Designing a nanobody against E. coli inhibitor of vertebrate lysozyme

A tryptophan on a beta strand, next to a helical surface, is the most distinctive residue of this site on Escherichia coli inhibitor of vertebrate lysozyme. All structures here, and all verdicts on whether binding rises, falls or holds, are computed rather than measured.

Target sequence: QDDLTISSLAKGETTKAAFNQMVQGHKLPAWVMKGGTYTPAQTVTLGDETYQVMSACKPHDCGSQRIAVMWSEKSNQMTGLFSTIDEKTSQEKLTWLNVNDALSIDGKTVLFAALTGSLENHPDGFNFK

Starting nanobody: EVQLVESGGGLVQPGGSLTLSCAASGSTFDIDFMAWYRQAPGKKRELVAGITSDGTTLYMDSVKGRFTISRDNAKNSVYLQMNSLRAEDTAVYYCAALQFGYEGFAYWGQGTLVTVSS

Structure prediction before any mutation:
């Protein structure tokens, strides 16, 4: 009944510990936990493992702060990418959250595609073997 | 800071070919992934093709077999060979460079227009 969202992972009994581990050592803004403007979750397969990929942005300011999360229901592995854009310089800073070496290029590509809208536009284009 | 400069865009007939080039300058030693994105009128910017520093490539399904990405690490440059161009390939093409790691930046070029029309 409820949407699968980044905030739902942060609050869920079975997922909140993995979420907290993913964000450990980073100070993310409060809107991430409260639930920003989000897109429907997309299913992506990397190698033999299936992930749910979610994105959200800062309410009323989607151009400045965005987050994507990739979660495996099977292993409860959770990785993410938080993006900020400095309004004065237009620089985009990326903060990678718990990205493992086994999926470094493919996982990072999926997370960035979710942030940029490429995954939404091409949901079957990011299943990497 | 990194600056990206695209070149090679233009007007081409369907079935034609173009080569796009992107040169990165500045503090380039940490660039792990370079890619081409495109944005057609009324659409979000989308990935077209990407390449890592070790030469691993990826392509959107719509361009596989028609486009080839390549990279010259010594020049921190990336190239996109576009063959068999179609009207739906019309877009502004942007070069992107990403630093992988704990924290990094995404850098974007200003874009080069590709128009495919009769």
């Amino acid at each position: 009944q409820d949407d699968l969202t980044i905030s739902s992972l942060a609050k869920g009994e079975t997922t909140k510990a993995a979420f907290n581990q993913m964000v450990q050592g980073h100070k993310l803004p409060a809107w991430v936990m409260k639930g920003g403007t989000y897109t429907p979750a997309q299913t992506v397969t990397l190698g033999d493992e299936t992930y749910q990929v979610m994105s959200a942005c800062k309410p009323h300011d989607c151009g400045s702060q965005r987050i994507a999360v990739m979660w495996s229901e099977k292993s409860n592995q959770m990785t993410g990418l938080f993006s900020t854009i400095d309004e004065k310089t237009s620089q985009e800073k990326l903060t990678w959250l718990n990205v493992n070496d086994a999926l470094s290029i493919d996982g990072k590509t999926v997370l960035f595609a979710a942030l940029t809208g490429s995954l939404e536009n091409h949901p079957d284009g990011f299943n990497f073997k | 800071e990194v600056q990206l400069v695209e070149s090679g865009g233009g007007l081409v007939q369907p079935g034609g070919s173009l080569t796009l080039s992107c040169a990165a300058s500045g503090s380039t030693f940490d660039i792990d992934f370079m890619a081409w994105y495109r944005q057609a009128p009324g659409k979000k910017r989308e990935l077209v093709a990407g390449i890592t520093s070790d030469g691993t490539t990826l392509y959107m399904d719509s361009v596989k077999g028609r486009f080839t990405i390549s990279r010259d690490n010594a020049k921190n440059s990336v190239y996109l060979q576009m063959n068999s161009l179609r009207a739906e390939d019309t877009a502004v093409y942007y070069c992107a460079a990403l630093q992988f790691g704990y924290e990094g930046f995404a850098y974007w070029g200003q874009g080069t227009l590709v128009t495919v029309s009769s």

Numbering runs sequentially along each chain, without an antibody scheme. Mutations are always in the binder, and each trial builds on the best version so far, the working design.

Trial 1 makes T56R+Y102E+F105Y, the first in CDR2 and the others in CDR3. The starting nanobody has no reliable pose, so the old contacts are unknown. Predicted affinity turns out higher, and all three mutations are kept. Arg56 lies against target Ile105 and forms a salt bridge with target Asp106, Glu102 pairs backbones with target Trp96, and Tyr105 rests on target Gln91 and Lys93. Engaging both helix and strand probably helps, though no single mutation can take the credit.

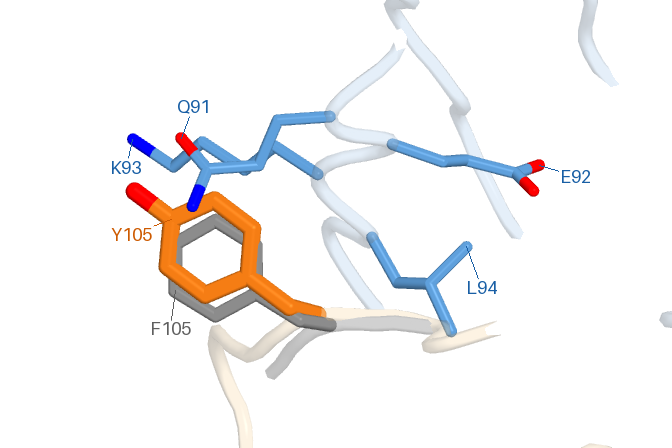
F105Y beside target Gln91 to Leu94, with the old side chain gray, the new one orange and target residues blue. Only one of the repeated predictions is pictured each time, with dashes for its possible hydrogen bonds; the description keeps to bonds found in a majority of the models.

Trial 2 is D32Y+F100A+A106L. Asp32 in CDR1 has no steady partner, Phe100 leans on target Trp96 and Lys108, and Ala106 pairs backbones with target Glu92 while nestling against target Leu94 and Phe112. The set produces a large predicted loss in binding. No dependable pose remains, perhaps because aromatic packing is removed or leucine crowds alanine's niche.

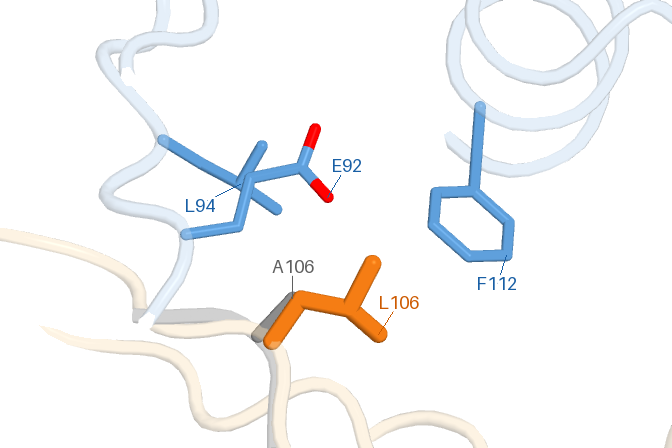
A106L with target Glu92, Leu94 and Phe112.

Trial 3, F33Y+Y105E, replaces the CDR1 ring touching target Ile105 and the tyrosine on target Gln91 and Lys93. Modelled binding is left essentially unchanged, and the working design stays. Tyr33 grazes target Thr109, Glu105 forms a salt bridge with target Lys93, and binder Trp108 meets target Thr116. These gains may offset the lost packing.

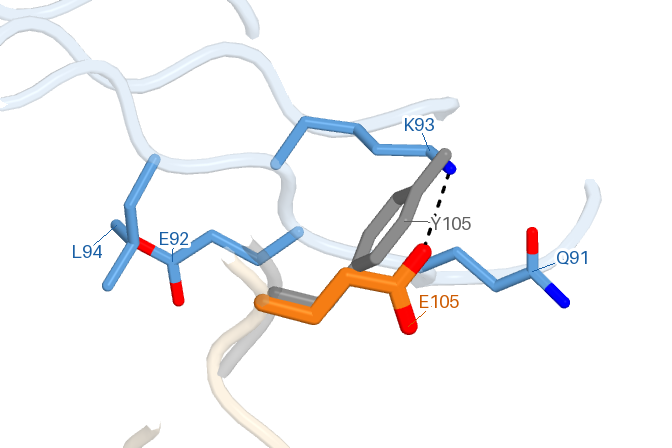
Y105E with target Gln91 to Leu94.

Trial 4, F33L+Y105E, changes the same residues. The prediction is a regression from the working design. Leu33 hardly reaches target Thr109, and Glu105 only skims the strand. Binder residues 44 to 46 gain contacts at target Gly117 and Ser118, but binder Tyr37, Met60 and Ala106 lose interactions. Only position 33 differs from trial 3, so leucine appears to suit it less than tyrosine, perhaps for lack of either a ring or a polar tip.

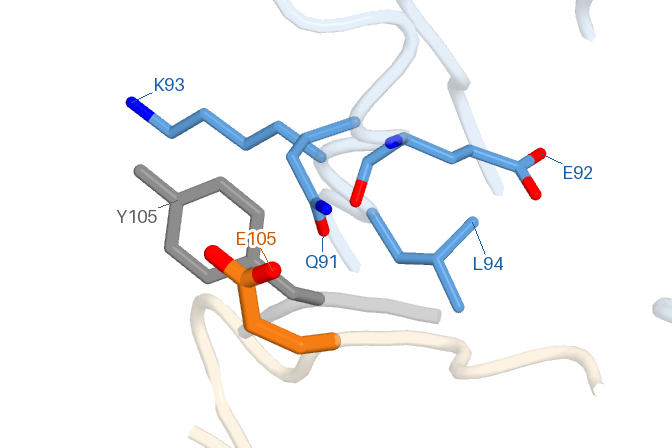
Y105E alongside target Gln91, Glu92, Lys93 and Leu94.

Trial 5 is R56K+Q99I+G104F. Arg56 pairs with target Asp106, while Gln99 and Gly104 in CDR3 make backbone hydrogen bonds to target Trp96 and Leu94, respectively. The expected hold is far looser, with no trustworthy pose. A ring replacing glycine could disturb strand pairing, although the other mutations may contribute.

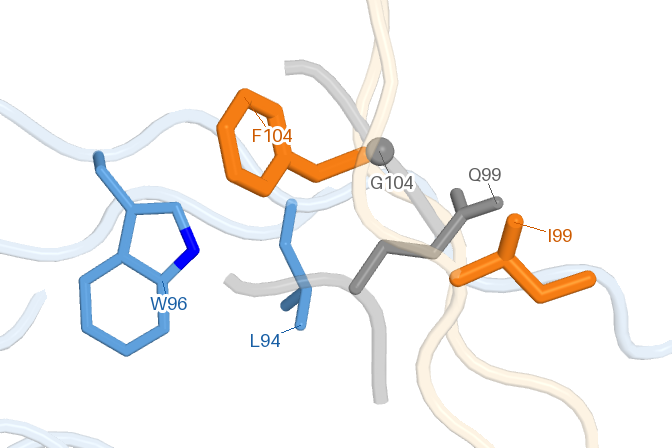
G104F and Q99I with target Leu94 and Trp96.

Trial 6, L98W+Y105Q, changes the CDR3 leucine on target Phe112 and the tyrosine on target Gln91 and Lys93. Computed affinity turns out much lower. The binder cannot be placed reliably; tryptophan may be too bulky here, and glutamine lacks tyrosine's broad face.

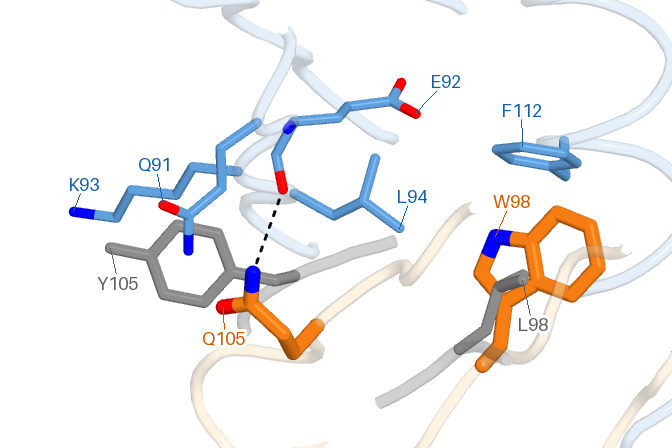
L98W and Y105Q with target Gln91 to Leu94 and Phe112.

Trial 7, L98I+Q99R+Y105V, alters those same packing residues plus the glutamine bonded to target Trp96. It produces a large loss in predicted binding. With no credible pose, contacts cannot say which mutation is responsible.

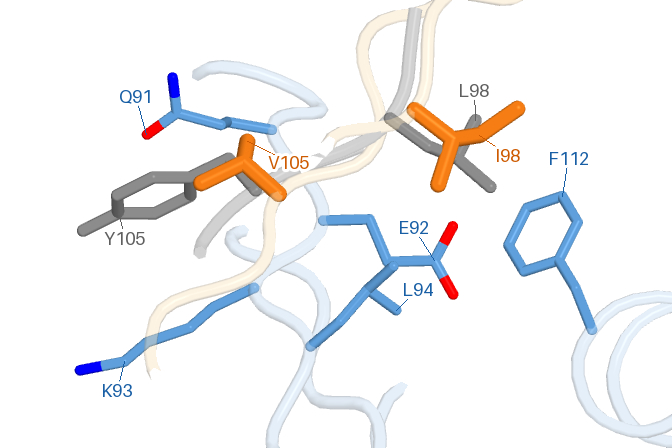
L98I and Y105V with target Gln91 to Leu94 and Phe112.

Trial 8 is E103F+A106I. Glu103 in CDR3 forms a salt bridge with target Lys93, and Ala106 sits among target Glu92, Leu94 and Phe112. Modelled binding is greatly weakened, and no clear pose emerges. Removing the charge pair and enlarging the alanine are both plausible causes.

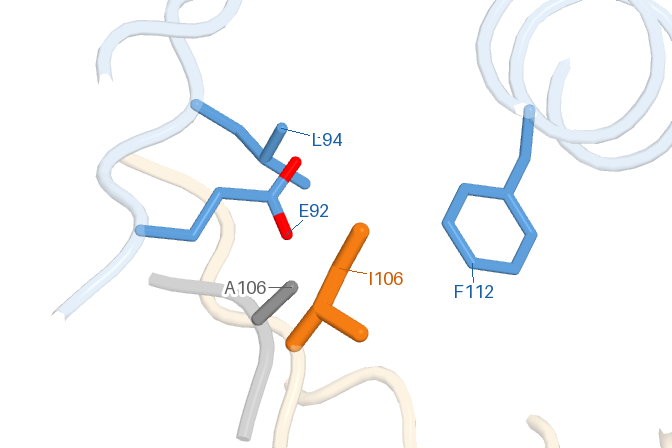
A106I with target Glu92, Leu94 and Phe112.

Trial 9, F33L+Q99R+Y105E, changes residues touching target Ile105, Trp96, and Gln91 with Lys93, in that order. The computed result is a step back from the working design. Leu33 and Arg99 make only glancing contact, although Glu105 pairs with target Lys93 and binder Phe100 gains a backbone hydrogen bond to target Trp96. Adding arginine evidently does not rescue the combination from trial 4.

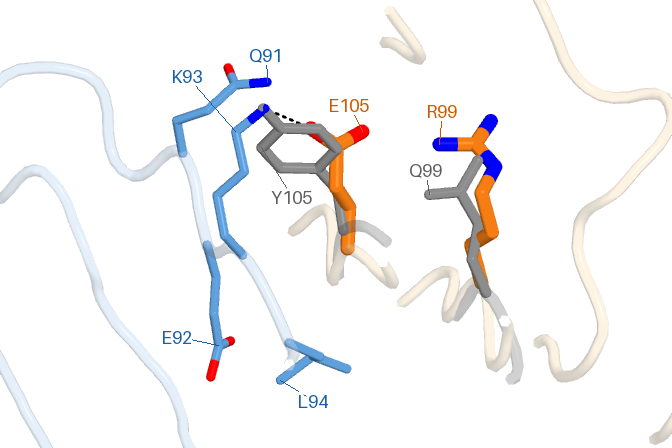
Q99R and Y105E with target Gln91 to Leu94.

Trial 10, E103V+Y105T, replaces the acid and the ring that both meet target Lys93. The predicted grip is far looser, without a settled pose. Short, branched side chains probably supply neither the charge nor the surface this lysine favors.

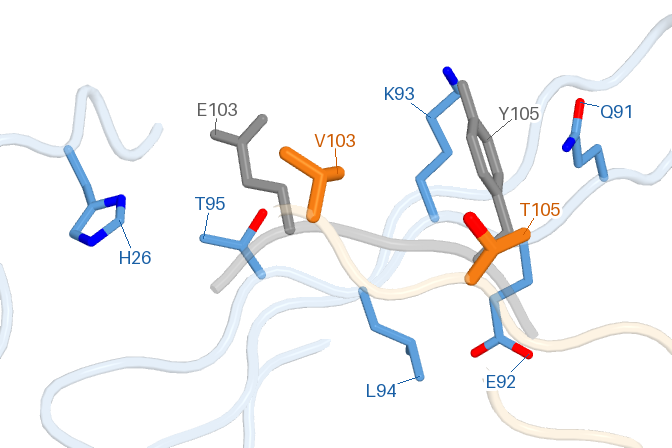
E103V and Y105T with target His26 and Gln91 to Thr95.

Trial 11 is F100W+E102Y+A106N. Phe100 contacts target Trp96 and Lys108, while Glu102 and Ala106 pair backbones with target Trp96 and Glu92. Expected affinity turns out much lower, and the pose is uncertain. Crowding at binder position 106 is again a suspect, though not isolated.

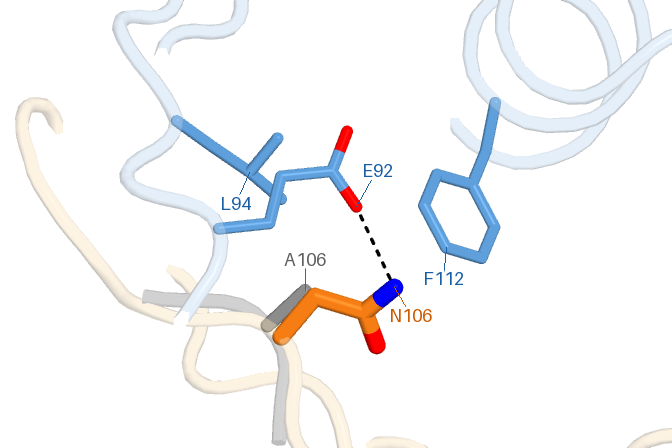
A106N with target Glu92, Leu94 and Phe112.

Trial 12 makes D30G+F33E in CDR1, where Asp30 has no lasting contact and Phe33 touches target Ile105. The pair produces a predicted gain in binding and joins the working design. Glu33 lies against target Thr109 and hydrogen bonds to it, while Gly30 stays unengaged. In the framework, Arg45 gains a backbone hydrogen bond to target Thr116 and Leu47 meets target Ala113. A carboxylate suits threonine's hydroxyl, but the glycine could also help indirectly.

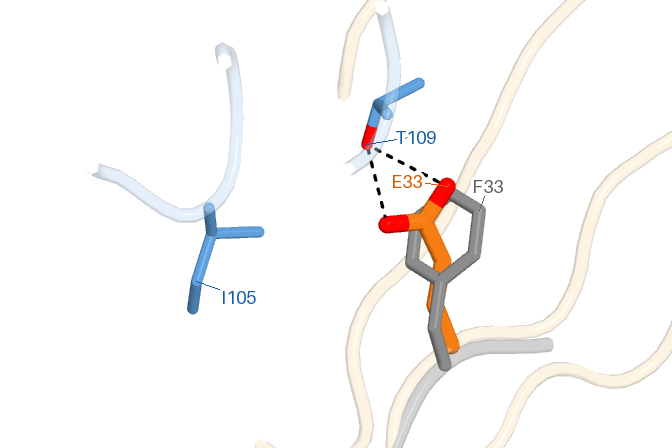
F33E with target Ile105 and Thr109.

Trial 13, Q99Y+G104I+Y105V, changes the residues bonded to target Trp96 and Leu94 and the ring over target Gln91 and Lys93. Computed binding is sharply weakened, leaving no reliable pose. Branched residues generally favor strands, but here they may fit poorly where glycine and tyrosine sat.

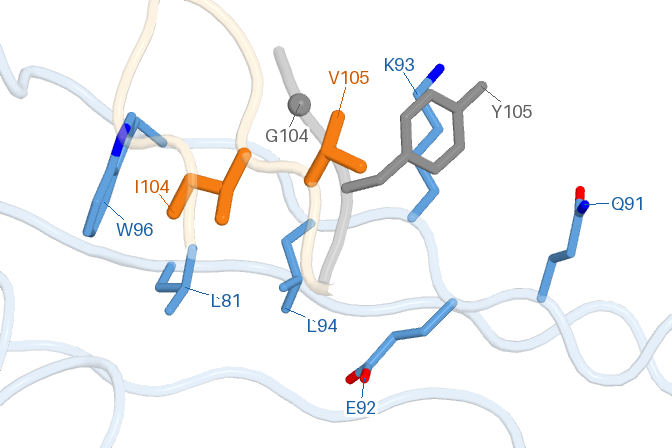
G104I and Y105V with target Leu81, Gln91 to Leu94 and Trp96.

Trial 14 is G101L+G104I+Y105F. Gly101 brushes target Trp96, Gly104 pairs with target Leu94, and Tyr105 covers target Gln91 and Lys93. The prediction is a large regression, with no convincing placement. Since phenylalanine preserves the ring, the lost glycines seem the likelier cause.

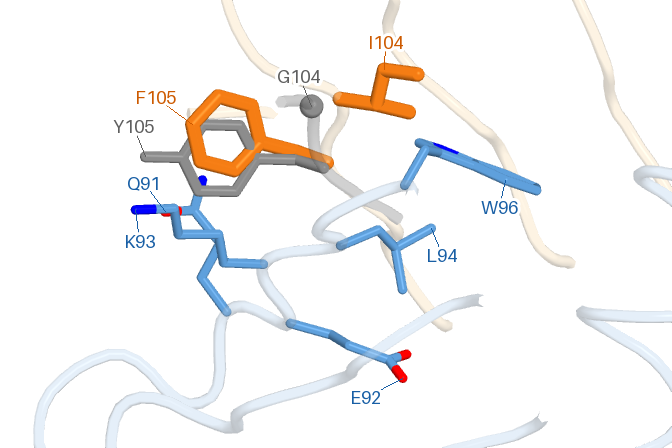
G104I and Y105F with target Gln91 to Leu94 and Trp96.

Trial 15 is D54G+L98I+Q99E. Asp54 in CDR2 has no stable contact, Leu98 rests on target Phe112, and Gln99 bonds to target Trp96. The modelled hold is far tighter, and all three are carried forward. Ile98 and Glu99 keep the old contacts, and Gly54 adds none. Elsewhere, binder Arg45, Glu46 and Arg56 gain hydrogen bonds to target Gly117, Asn121 and Lys129, respectively, while binder Glu103 loses packing against target Lys93. The nanobody may seat better overall, but contacts at the mutated positions do not explain the gain.

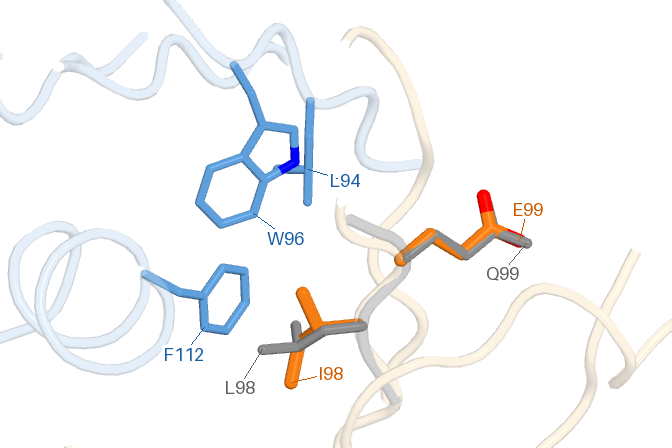
L98I and Q99E with target Leu94, Trp96 and Phe112.

Trial 16, G101Q+Y105F, replaces the glycine skimming target Trp96 and Asn100 and the tyrosine on target Gln91 and Lys93. It produces no net change in predicted binding and is not kept. Phe105 preserves the packing, suggesting the hydroxyl is dispensable, and Gln101 just brushes target Trp96. Other shifts may cancel out: binder Glu103 loses its salt bridge, for example, while binder Glu102 gains a hydrogen bond to target His26.

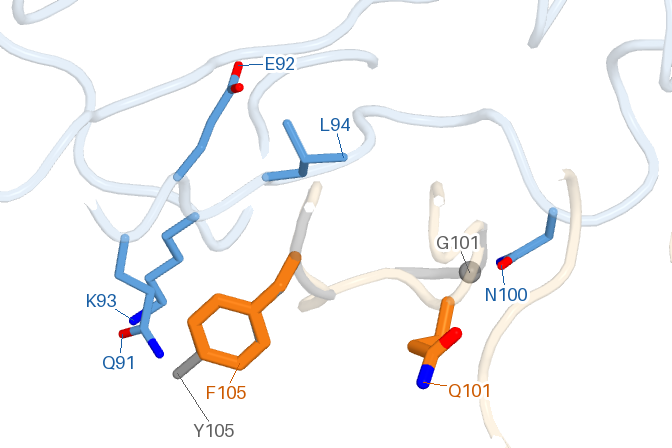
G101Q and Y105F with target Gln91 to Leu94 and Asn100.

Trial 17 is F100E+G101K+G104Q. Phe100 now lies against target Trp96, Ile105 and Lys108, Gly101 grazes target Trp96 and Asn100, and Gly104 pairs with target Leu94. Expected binding is greatly weakened. Glu100 makes a backbone hydrogen bond to target Lys108 but approaches the like charge of target Asp101. Gln104 retains the backbone pairing, while contacts around the helix rearrange. Trading aromatic packing for repulsion is a likely cause, though the glycine replacements may share the blame.

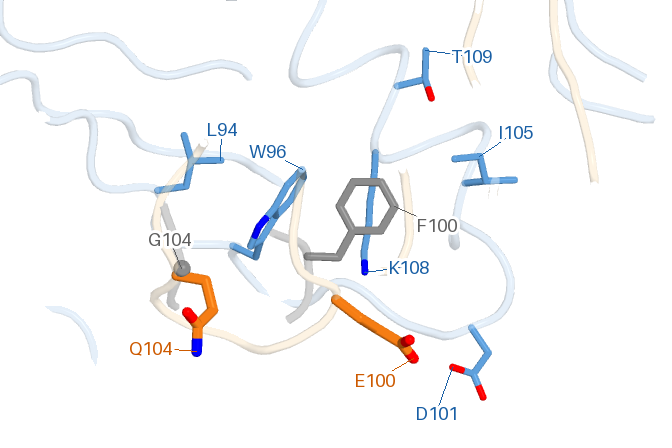
F100E and G104Q with target Leu94, Trp96, Asp101, Ile105, Lys108 and Thr109.

The best design overall comes from trial 15 and is predicted to bind far better than the start. It carries D30G+F33E+D54G+T56R+L98I+Q99E+Y102E+F105Y.

Final sequence: EVQLVESGGGLVQPGGSLTLSCAASGSTFGIDEMAWYRQAPGKKRELVAGITSGGRTLYMDSVKGRFTISRDNAKNSVYLQMNSLRAEDTAVYYCAAIEFGEEGYAYWGQGTLVTVSS

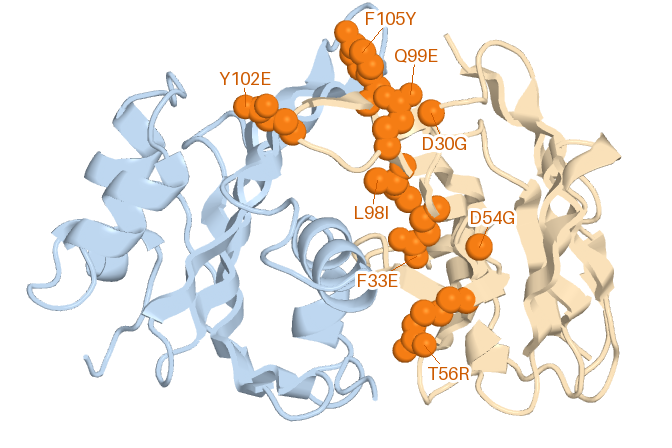
The whole final complex, with the target pale blue, the binder pale orange and side chains that differ from the start as orange spheres.

The predictions favor a CDR3 that runs along the target's strand, with the backbones of binder positions 102, 104 and 106 bonded to target Trp96, Leu94 and Glu92. They favor phenylalanine at binder position 100 against target Trp96, an aliphatic residue at 98 against target Phe112, and an acid at 103 and a ring at 105 beside target Lys93, although glutamate at 105 is tolerated alongside Tyr33.

On the helical side, they favor binder Glu33 at target Thr109 and binder Arg56 at target Asp106. The framework completes the interface: Tyr37, Leu47, Leu58, Met60 and Trp108 supply nonpolar packing, and residues 44 to 46 add polar contacts.

The changes to avoid are larger residues at binder positions 104 and 106, an acid or alanine at 100, tryptophan at 98, valine or threonine at 105, and leucine at 33. Most were seen only in combination, so they are predicted risks rather than isolated effects.